# Fitting a minibinder to a cyclophilin-like domain

We began with a 93-residue minibinder that laid two helices across the strands and loops of its target, a cyclophilin-like domain-containing protein from Vibrio. Every structure and outcome here was computed, and none was confirmed by experiment.

The target: MKIQFVFDDSTVTATLNDSPSARDFVAILPLTLELEDYASTEKIAYLPSTLTKEGAPTGVSSTAGDISYYAPWGNLVVFYKNFGYAAGLINLGKIDGDLSRFTSSGSMKVTIEVVE

The starting binder: MSEKRIDFMAKAMAYYHKDELIKFFKNPGNEKFLKKLARETADLIKMAHERFGIEEEKLLNLFMKKVAKLLPDLAIEESSGKLYDEIVKFLNQ

Structure prediction before any mutation:
Amino acid sequence: MKIQFVFDDSTVTATLNDSPSARDFVAILPLTLELEDYASTEKIAYLPSTLTKEGAPTGVSSTAGDISYYAPWGNLVVFYKNFGYAAGLINLGKIDGDLSRFTSSGSMKVTIEVVE
Amino acid sequence: MSEKRIDFMAKAMAYYHKDELIKFFKNPGNEKFLKKLARETADLIKMAHERFGIEEEKLLNLFMKKVAKLLPDLAIEESSGKLYDEIVKFLNQ
Repeated sequence: MKIQFVFDDSTVTATLNDSPSARDFVAILPLTLELEDYASTEKIAYLPSTLTKEGAPTGVSSTAGDISYYAPWGNLVVFYKNFGYAAGLINLGKIDGDLSRFTSSGSMKVTIEVVE
Repeated sequence: MSEKRIDFMAKAMAYYHKDELIKFFKNPGNEKFLKKLARETADLIKMAHERFGIEEEKLLNLFMKKVAKLLPDLAIEESSGKLYDEIVKFLNQ
């Protein structure tokens, strides 16, 4: 499943996996969210609803470009640097290619939608 | 952080722990279930305070409200009080 992050000046595509959590995420799109920077490693946003953790492992390790859900707080997370293991972290997919649009400090407004 | 986001965070915490909450409320005398659940919940509350400045008691009270809503037949007052008290113990460590 292909999605896109639509910013005021550009669009970045991403590819989601076929997990129950990723399907739940697609089902609530389109969304307009504020991405906030955390620890100079990731952008986070708060989703309007929880995603299922059905079939998800206890946790995962994340690398730059991963799109994940932090189940304990209901956060969408886009990593732009490598991150280690966290319990409750569920991988949803990955940003296609260049991450430079996500690396700036501060917050950014984005619309996330299905490409097809 | 807005009240709406804090409220949603409490809801997400309850859903995340749903299976463990059910296990605890079905056997509230099991100290192992109680301590594991309370420690995990307290750790998340401490992290939320550290990261976002959210008052721990506020998030705990909202979490307990979400638990009652999520499991209305299981989360009776006595067992919920036991869970609350154990979480407070870990918050004070």

The binder's first helix ran from Arg5, beside target Glu36 and Tyr46, to Tyr16, against target Ala71, Pro72 and Gly88. Its second helix reached target Tyr38 and Ile44. Between the helices sat the target's loop residue Trp73, surrounded by binder Met9, Ala12, Met13, Met47, Ala48, Arg51 and Phe52. Each variant was made from the best design so far, which I'll call the parent sequence.

## The helices around target Trp73

The first variant was Met9→Leu/Leu44→Tyr. Binder Met9 had rested on target Trp73, and binder Leu44 on the neighboring Pro72. With these changes, the binder's predicted hold loosened sharply, and no reliable placement emerged. A branched leucine or a bulky tyrosine may have fitted this loop poorly, but we couldn't tell which.

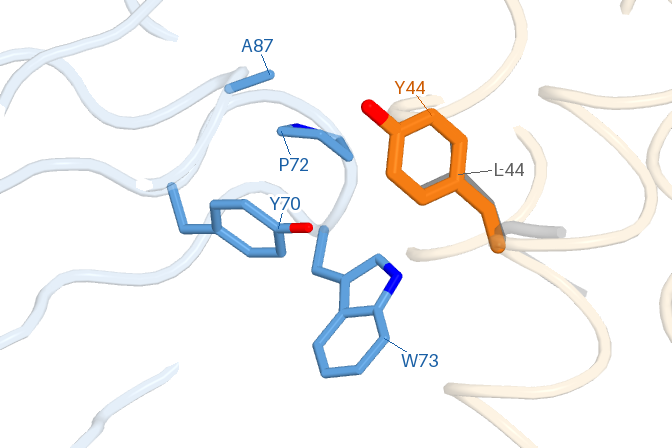
Binder Leu44→Tyr, with the old side chain gray, the new one orange, and target Tyr70, Pro72, Trp73 and Ala87 blue. Throughout, dashed lines are the polar contacts of just the one model drawn; only those that persist from model to model count as bonds in the text.

Next came Arg5→Gln/Phe8→Gln/Met47→Ala. In the binder, Arg5 had formed a salt bridge with target Glu36 and touched Tyr46, Phe8 had covered target Leu47 through Thr50 and Gly74, and Met47 had met target Trp73. In predicted binding, this variant was superior to the parent sequence and replaced it. Gln5 kept target Tyr46, Gln8 kept Pro48 and Ser49, and Ala47 still reached Trp73, although binder Met13 and Arg51 stopped packing against that ring. Smaller side chains perhaps let the helices settle more comfortably, but no single change could take the credit.

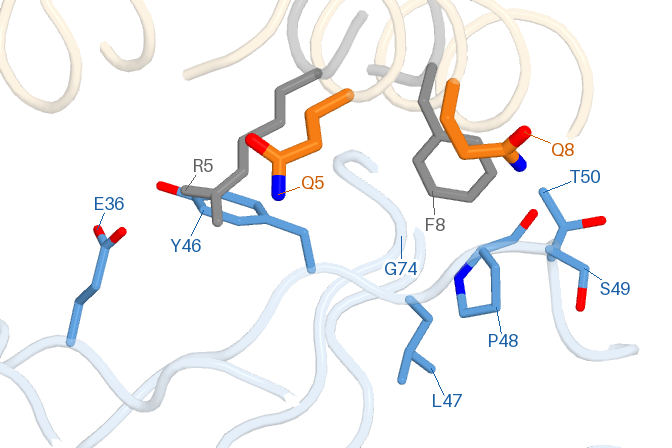
Binder Arg5→Gln/Phe8→Gln beside target Glu36, Tyr46 through Thr50, and Gly74.

Ala47→Ile/Arg51→Asn altered the second helix, where Ala47 had touched target Trp73, and Arg51 had leaned on target Tyr38 and hydrogen-bonded to the Asp37 backbone. The pair was predicted to be strongly unfavorable for binding. Ile47 still met the tryptophan, Asn51 touched and hydrogen-bonded to target Tyr38, and binder Gln8 lost target Ser49. Asparagine was probably too short to reach the original backbone partner, and isoleucine may have crowded the ring.

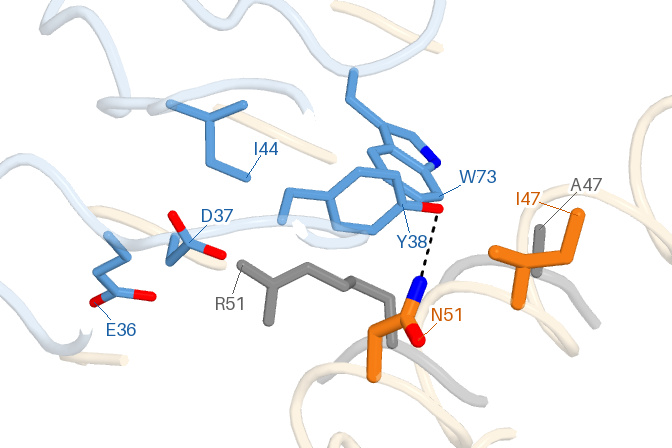
Binder Ala47→Ile/Arg51→Asn with target Asp37, Tyr38, Ile44 and Trp73.

Then came Gln5→Lys/Met13→Leu/Ile76→Thr. Binder Gln5 had lain on target Tyr46, Met13 had only grazed target Pro72 and Trp73, and Ile76, in a binder loop, had no lasting contact. With this trio, the modelled hold weakened greatly. Leu13 packed on target Pro72 with a hydrogen bond between their backbones, and binder Met9 gained target Tyr46. However, Lys5 scarcely reached that tyrosine, and binder Gln8 lost target Ser49, which suggested an awkward shift of the first helix.

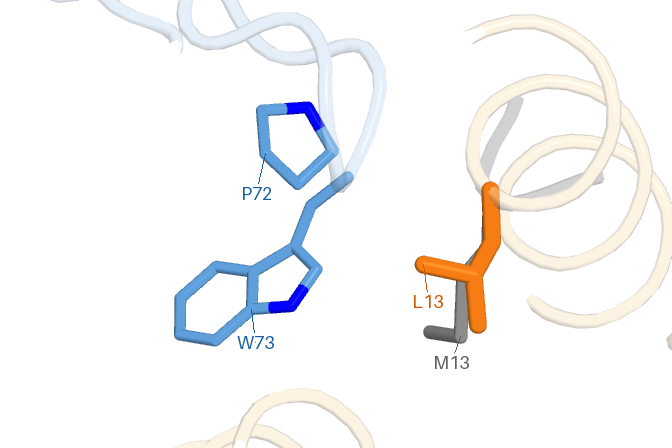
Binder Met13→Leu beside target Pro72 and Trp73.

Gln5→Leu/Met13→Tyr again replaced the glutamine on target Tyr46 and the methionine skimming target Pro72 and Trp73. For binding, this variant was computed to be far inferior to the parent sequence. Its position on the target was uncertain, leaving no contacts to interpret, though a rigid ring may have been hard to accommodate at binder position 13.

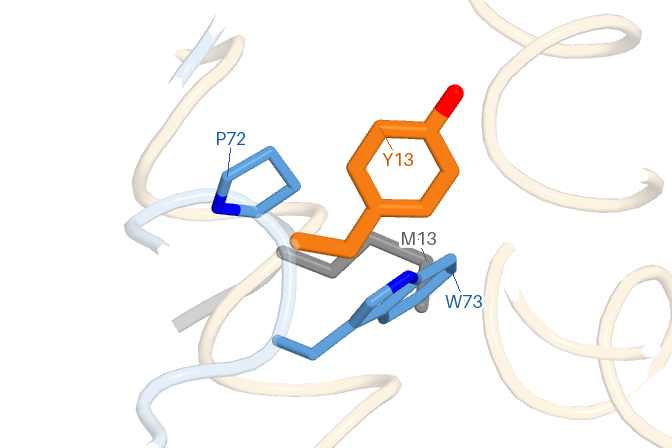
Binder Met13→Tyr near target Pro72 and Trp73.

## Outside the contact surface

Asn61→Arg/Lys66→His fell in the binder's third helix, where neither residue had steadily touched the target. The pair was favorable for predicted binding and was carried forward. Neither new side chain made a lasting contact, so the interface did not explain the gain.

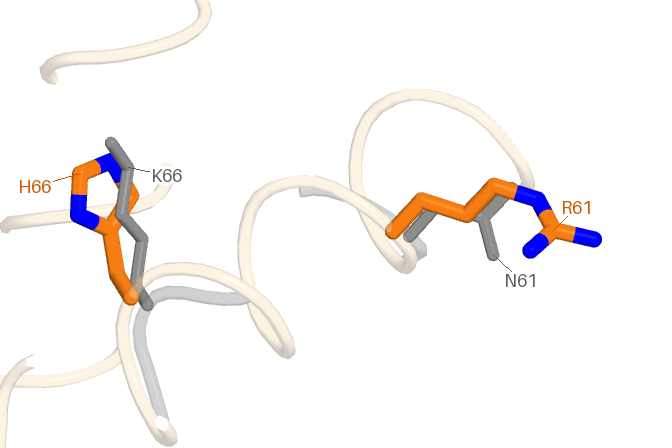
Binder Asn61→Arg/Lys66→His, with no target residue close enough to draw.

His17→Phe changed a first-helix residue with no regular partner on the target. With phenylalanine, the expected hold was about the same, and the parent sequence stayed. The new ring found no partner either, which probably explained the indifference.

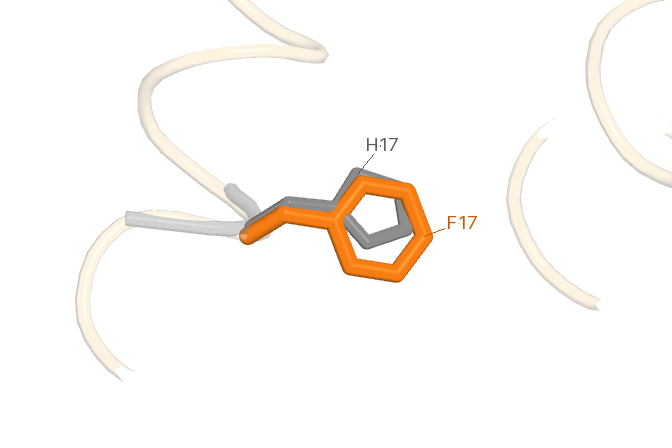
Binder His17→Phe, with no target residue nearby.

Glu55→Pro changed a binder loop residue that also lacked steady contact. In modelled binding, the variant was roughly on par with the parent sequence and was not kept. Proline stayed off the interface, and the loop apparently tolerated its restricted backbone.

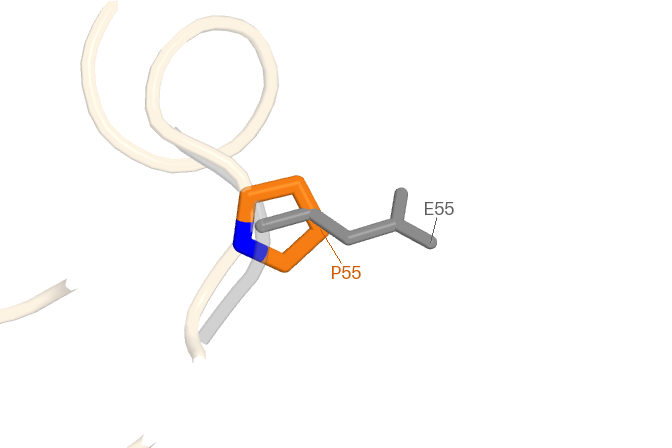
Binder Glu55→Pro, with the target out of view.

## Around target Pro72

Tyr16→Phe removed a hydroxyl from the first helix. The tyrosine had packed against target Ala71, Pro72 and Gly88 and made a backbone hydrogen bond with target Lys53. The change was highly unfavorable for predicted binding. Phenylalanine kept all those contacts, so they did not account for the loss. The hydroxyl's polarity may have mattered in a subtler way.

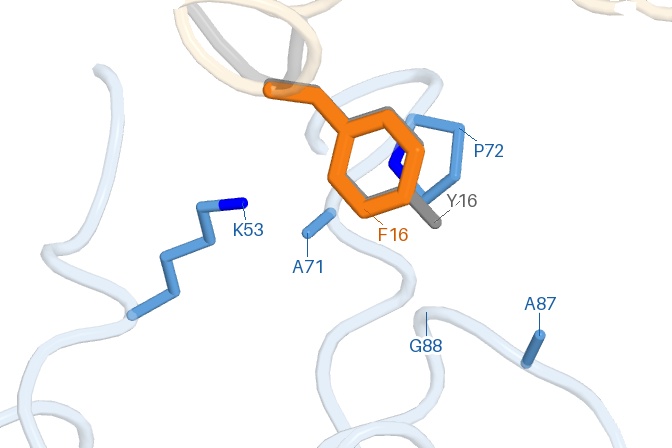
Binder Tyr16→Phe among target Lys53, Ala71, Pro72, Ala87 and Gly88.

Met13→Arg put a charge where the binder's methionine had brushed target Pro72 and Trp73. With arginine, the computed hold slackened dramatically, and the binder had no dependable placement. A long, charged side chain was plausibly costly beside these largely nonpolar rings, however light the original contact had looked.

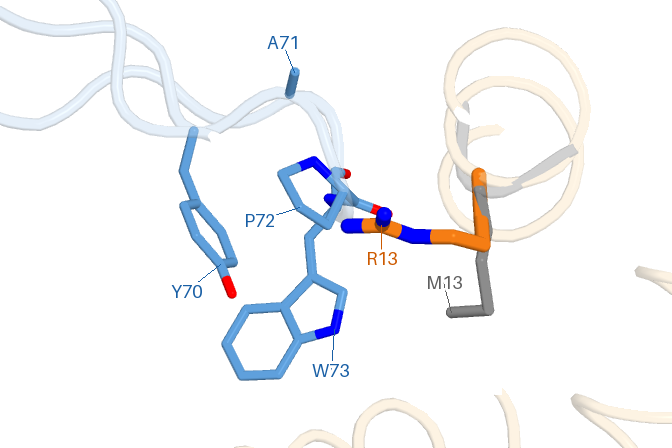
Binder Met13→Arg, laid onto the parent sequence's pose, with target Tyr70 through Trp73.

Leu44→Val shortened a second-helix residue that had sat on target Pro72 and made a backbone hydrogen bond with target Trp73. This left the binder much inferior to the parent sequence in predicted binding. Both contacts survived, so the cause was unclear. Valine's shorter reach, or its weaker preference for helices, may have contributed.

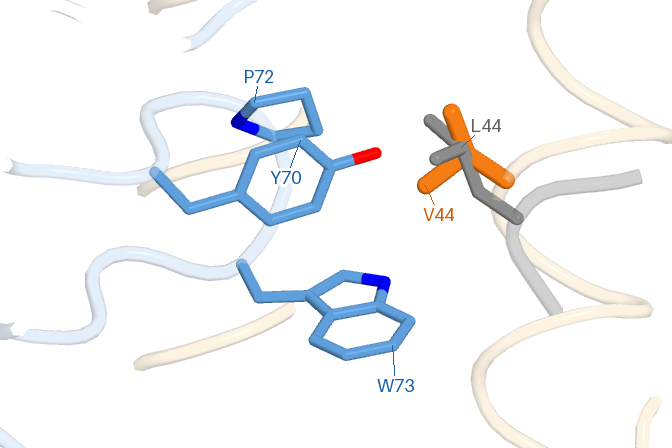
Binder Leu44→Val beside target Tyr70, Pro72 and Trp73.

Tyr16→Val replaced the binder ring lying on target Ala71, Pro72 and Gly88. It was modelled as very unfavorable for binding, and no trustworthy arrangement of the complex appeared. A small, branched side chain presumably could supply neither tyrosine's broad surface nor its polar tip.

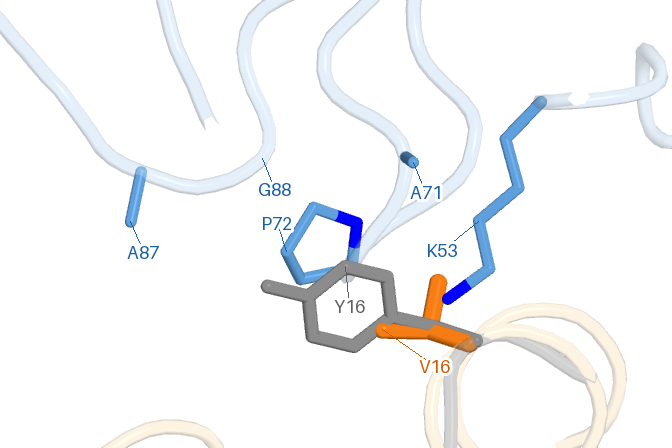
Binder Tyr16→Val, superimposed on the parent sequence's pose, with target Lys53, Ala71, Pro72 and Gly88.

Leu44→Glu introduced an acid where the binder's leucine had met target Pro72 and Trp73. With it, the predicted hold loosened greatly. Once again the packing and backbone hydrogen bond persisted. Together with the valine result, this suggested that the site preferred both leucine's shape and its nonpolar character.

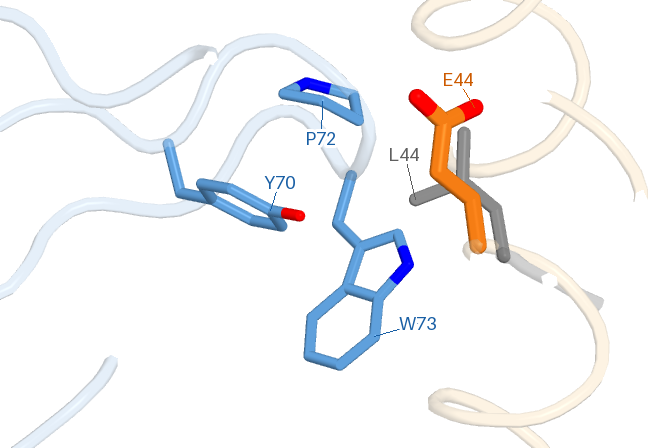
Binder Leu44→Glu near target Tyr70, Pro72 and Trp73.

## The target loop from Pro48 to Lys53

Tyr15→Val changed a first-helix residue resting on target Thr50. In expected binding, the variant was superior to the parent sequence and took its place. Valine kept the same contact, so a compact side chain may have served the threonine without a large ring to accommodate.

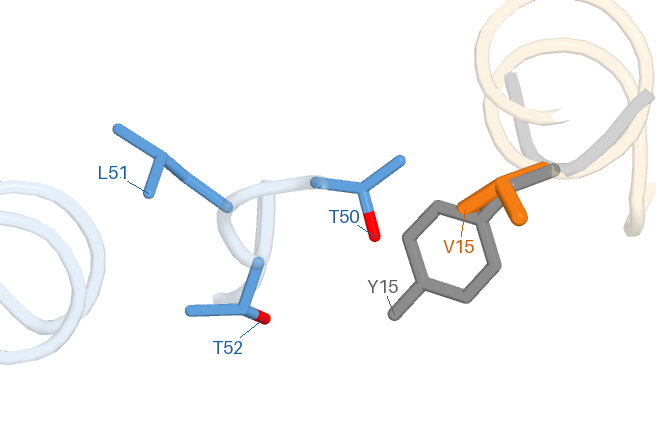
Binder Tyr15→Val beside target Thr50, Leu51 and Thr52.

Gln8→Leu/Val15→Arg/Arg51→Gly involved both binder helices. Gln8 had touched target Pro48 and Ser49, Val15 target Thr50, and Arg51 target Asp37 and Tyr38. The combination was strongly unfavorable for computed binding. Leu8 kept only the proline, and Arg15 stayed on the threonine. Gly51 lost the hydrogen bond and hardly reached target Tyr38, which binder Phe52 now touched. Losing that arginine and putting flexible glycine in a helix could both have hurt, but the three changes were not separated.

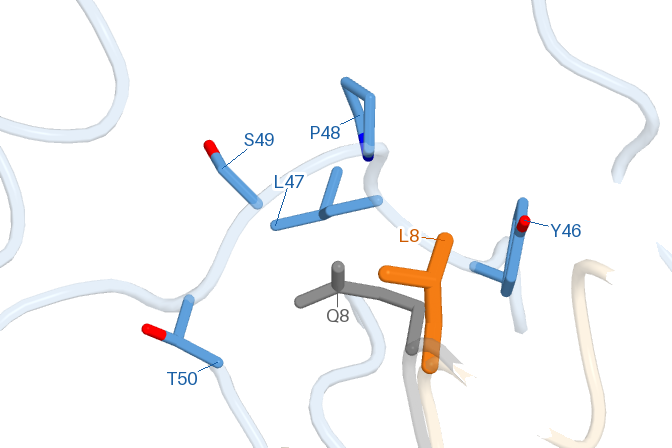
Binder Gln8→Leu alongside target Tyr46 through Thr50.

Tyr16→Asp placed an acid where the binder's tyrosine had contacted target Lys53, Ala71, Pro72 and Gly88. With aspartate, the modelled hold weakened severely, and the parent sequence stayed. Asp16 added a salt bridge to target Lys53 and kept the other contacts except Gly88, while binder Leu44 gained packing on target Trp73. The charge pair apparently could not make up for the tyrosine.

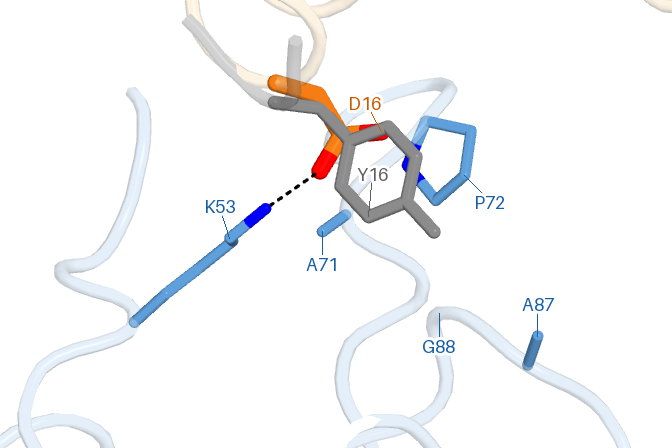
Binder Tyr16→Asp among target Lys53, Ala71, Pro72, Ala87 and Gly88.

## The whole interface

The best design carried Arg5→Gln/Phe8→Gln/Tyr15→Val/Met47→Ala/Asn61→Arg/Lys66→His. It was predicted to bind far better than the start, with a confidently modelled interface.

Its sequence: MSEKQIDQMAKAMAVYHKDELIKFFKNPGNEKFLKKLARETADLIKAAHERFGIEEEKLLRLFMKHVAKLLPDLAIEESSGKLYDEIVKFLNQ

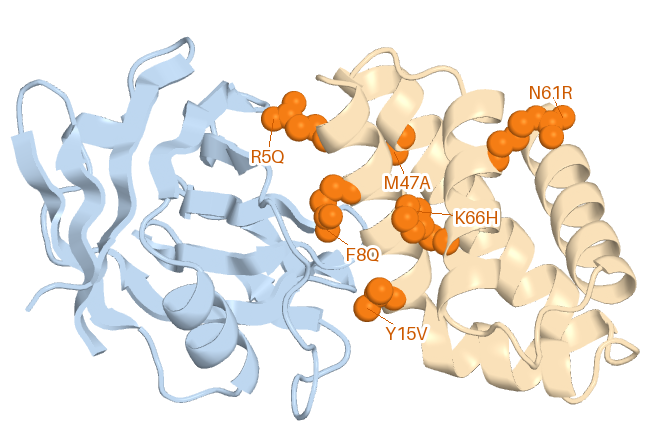
The final complex, with the target pale blue, the binder pale orange, and side chains that differ from the start as orange spheres.

So what did this target want? The predictions favored a nonpolar cradle for target Trp73, built from binder Met9, Ala12, Met13, Ala47, Ala48 and Phe52. Around target Pro72, single changes gave the clearest preferences: tyrosine, hydroxyl included, at binder position 16, and leucine at 44. Compact valine at binder position 15 suited target Thr50.

Glutamines at binder positions 5 and 8 with alanine at 47 were favored only as a group, as were Arg61 and His66 outside the interface. Binder Arg51, reaching target Asp37 and Tyr38, seemed worth keeping, though it was never changed alone.

The predictions argued against arginine at binder position 13, and against acids or shorter side chains at 16 and 44. On this surface, they appeared to favor closely fitting side chains over salt bridges.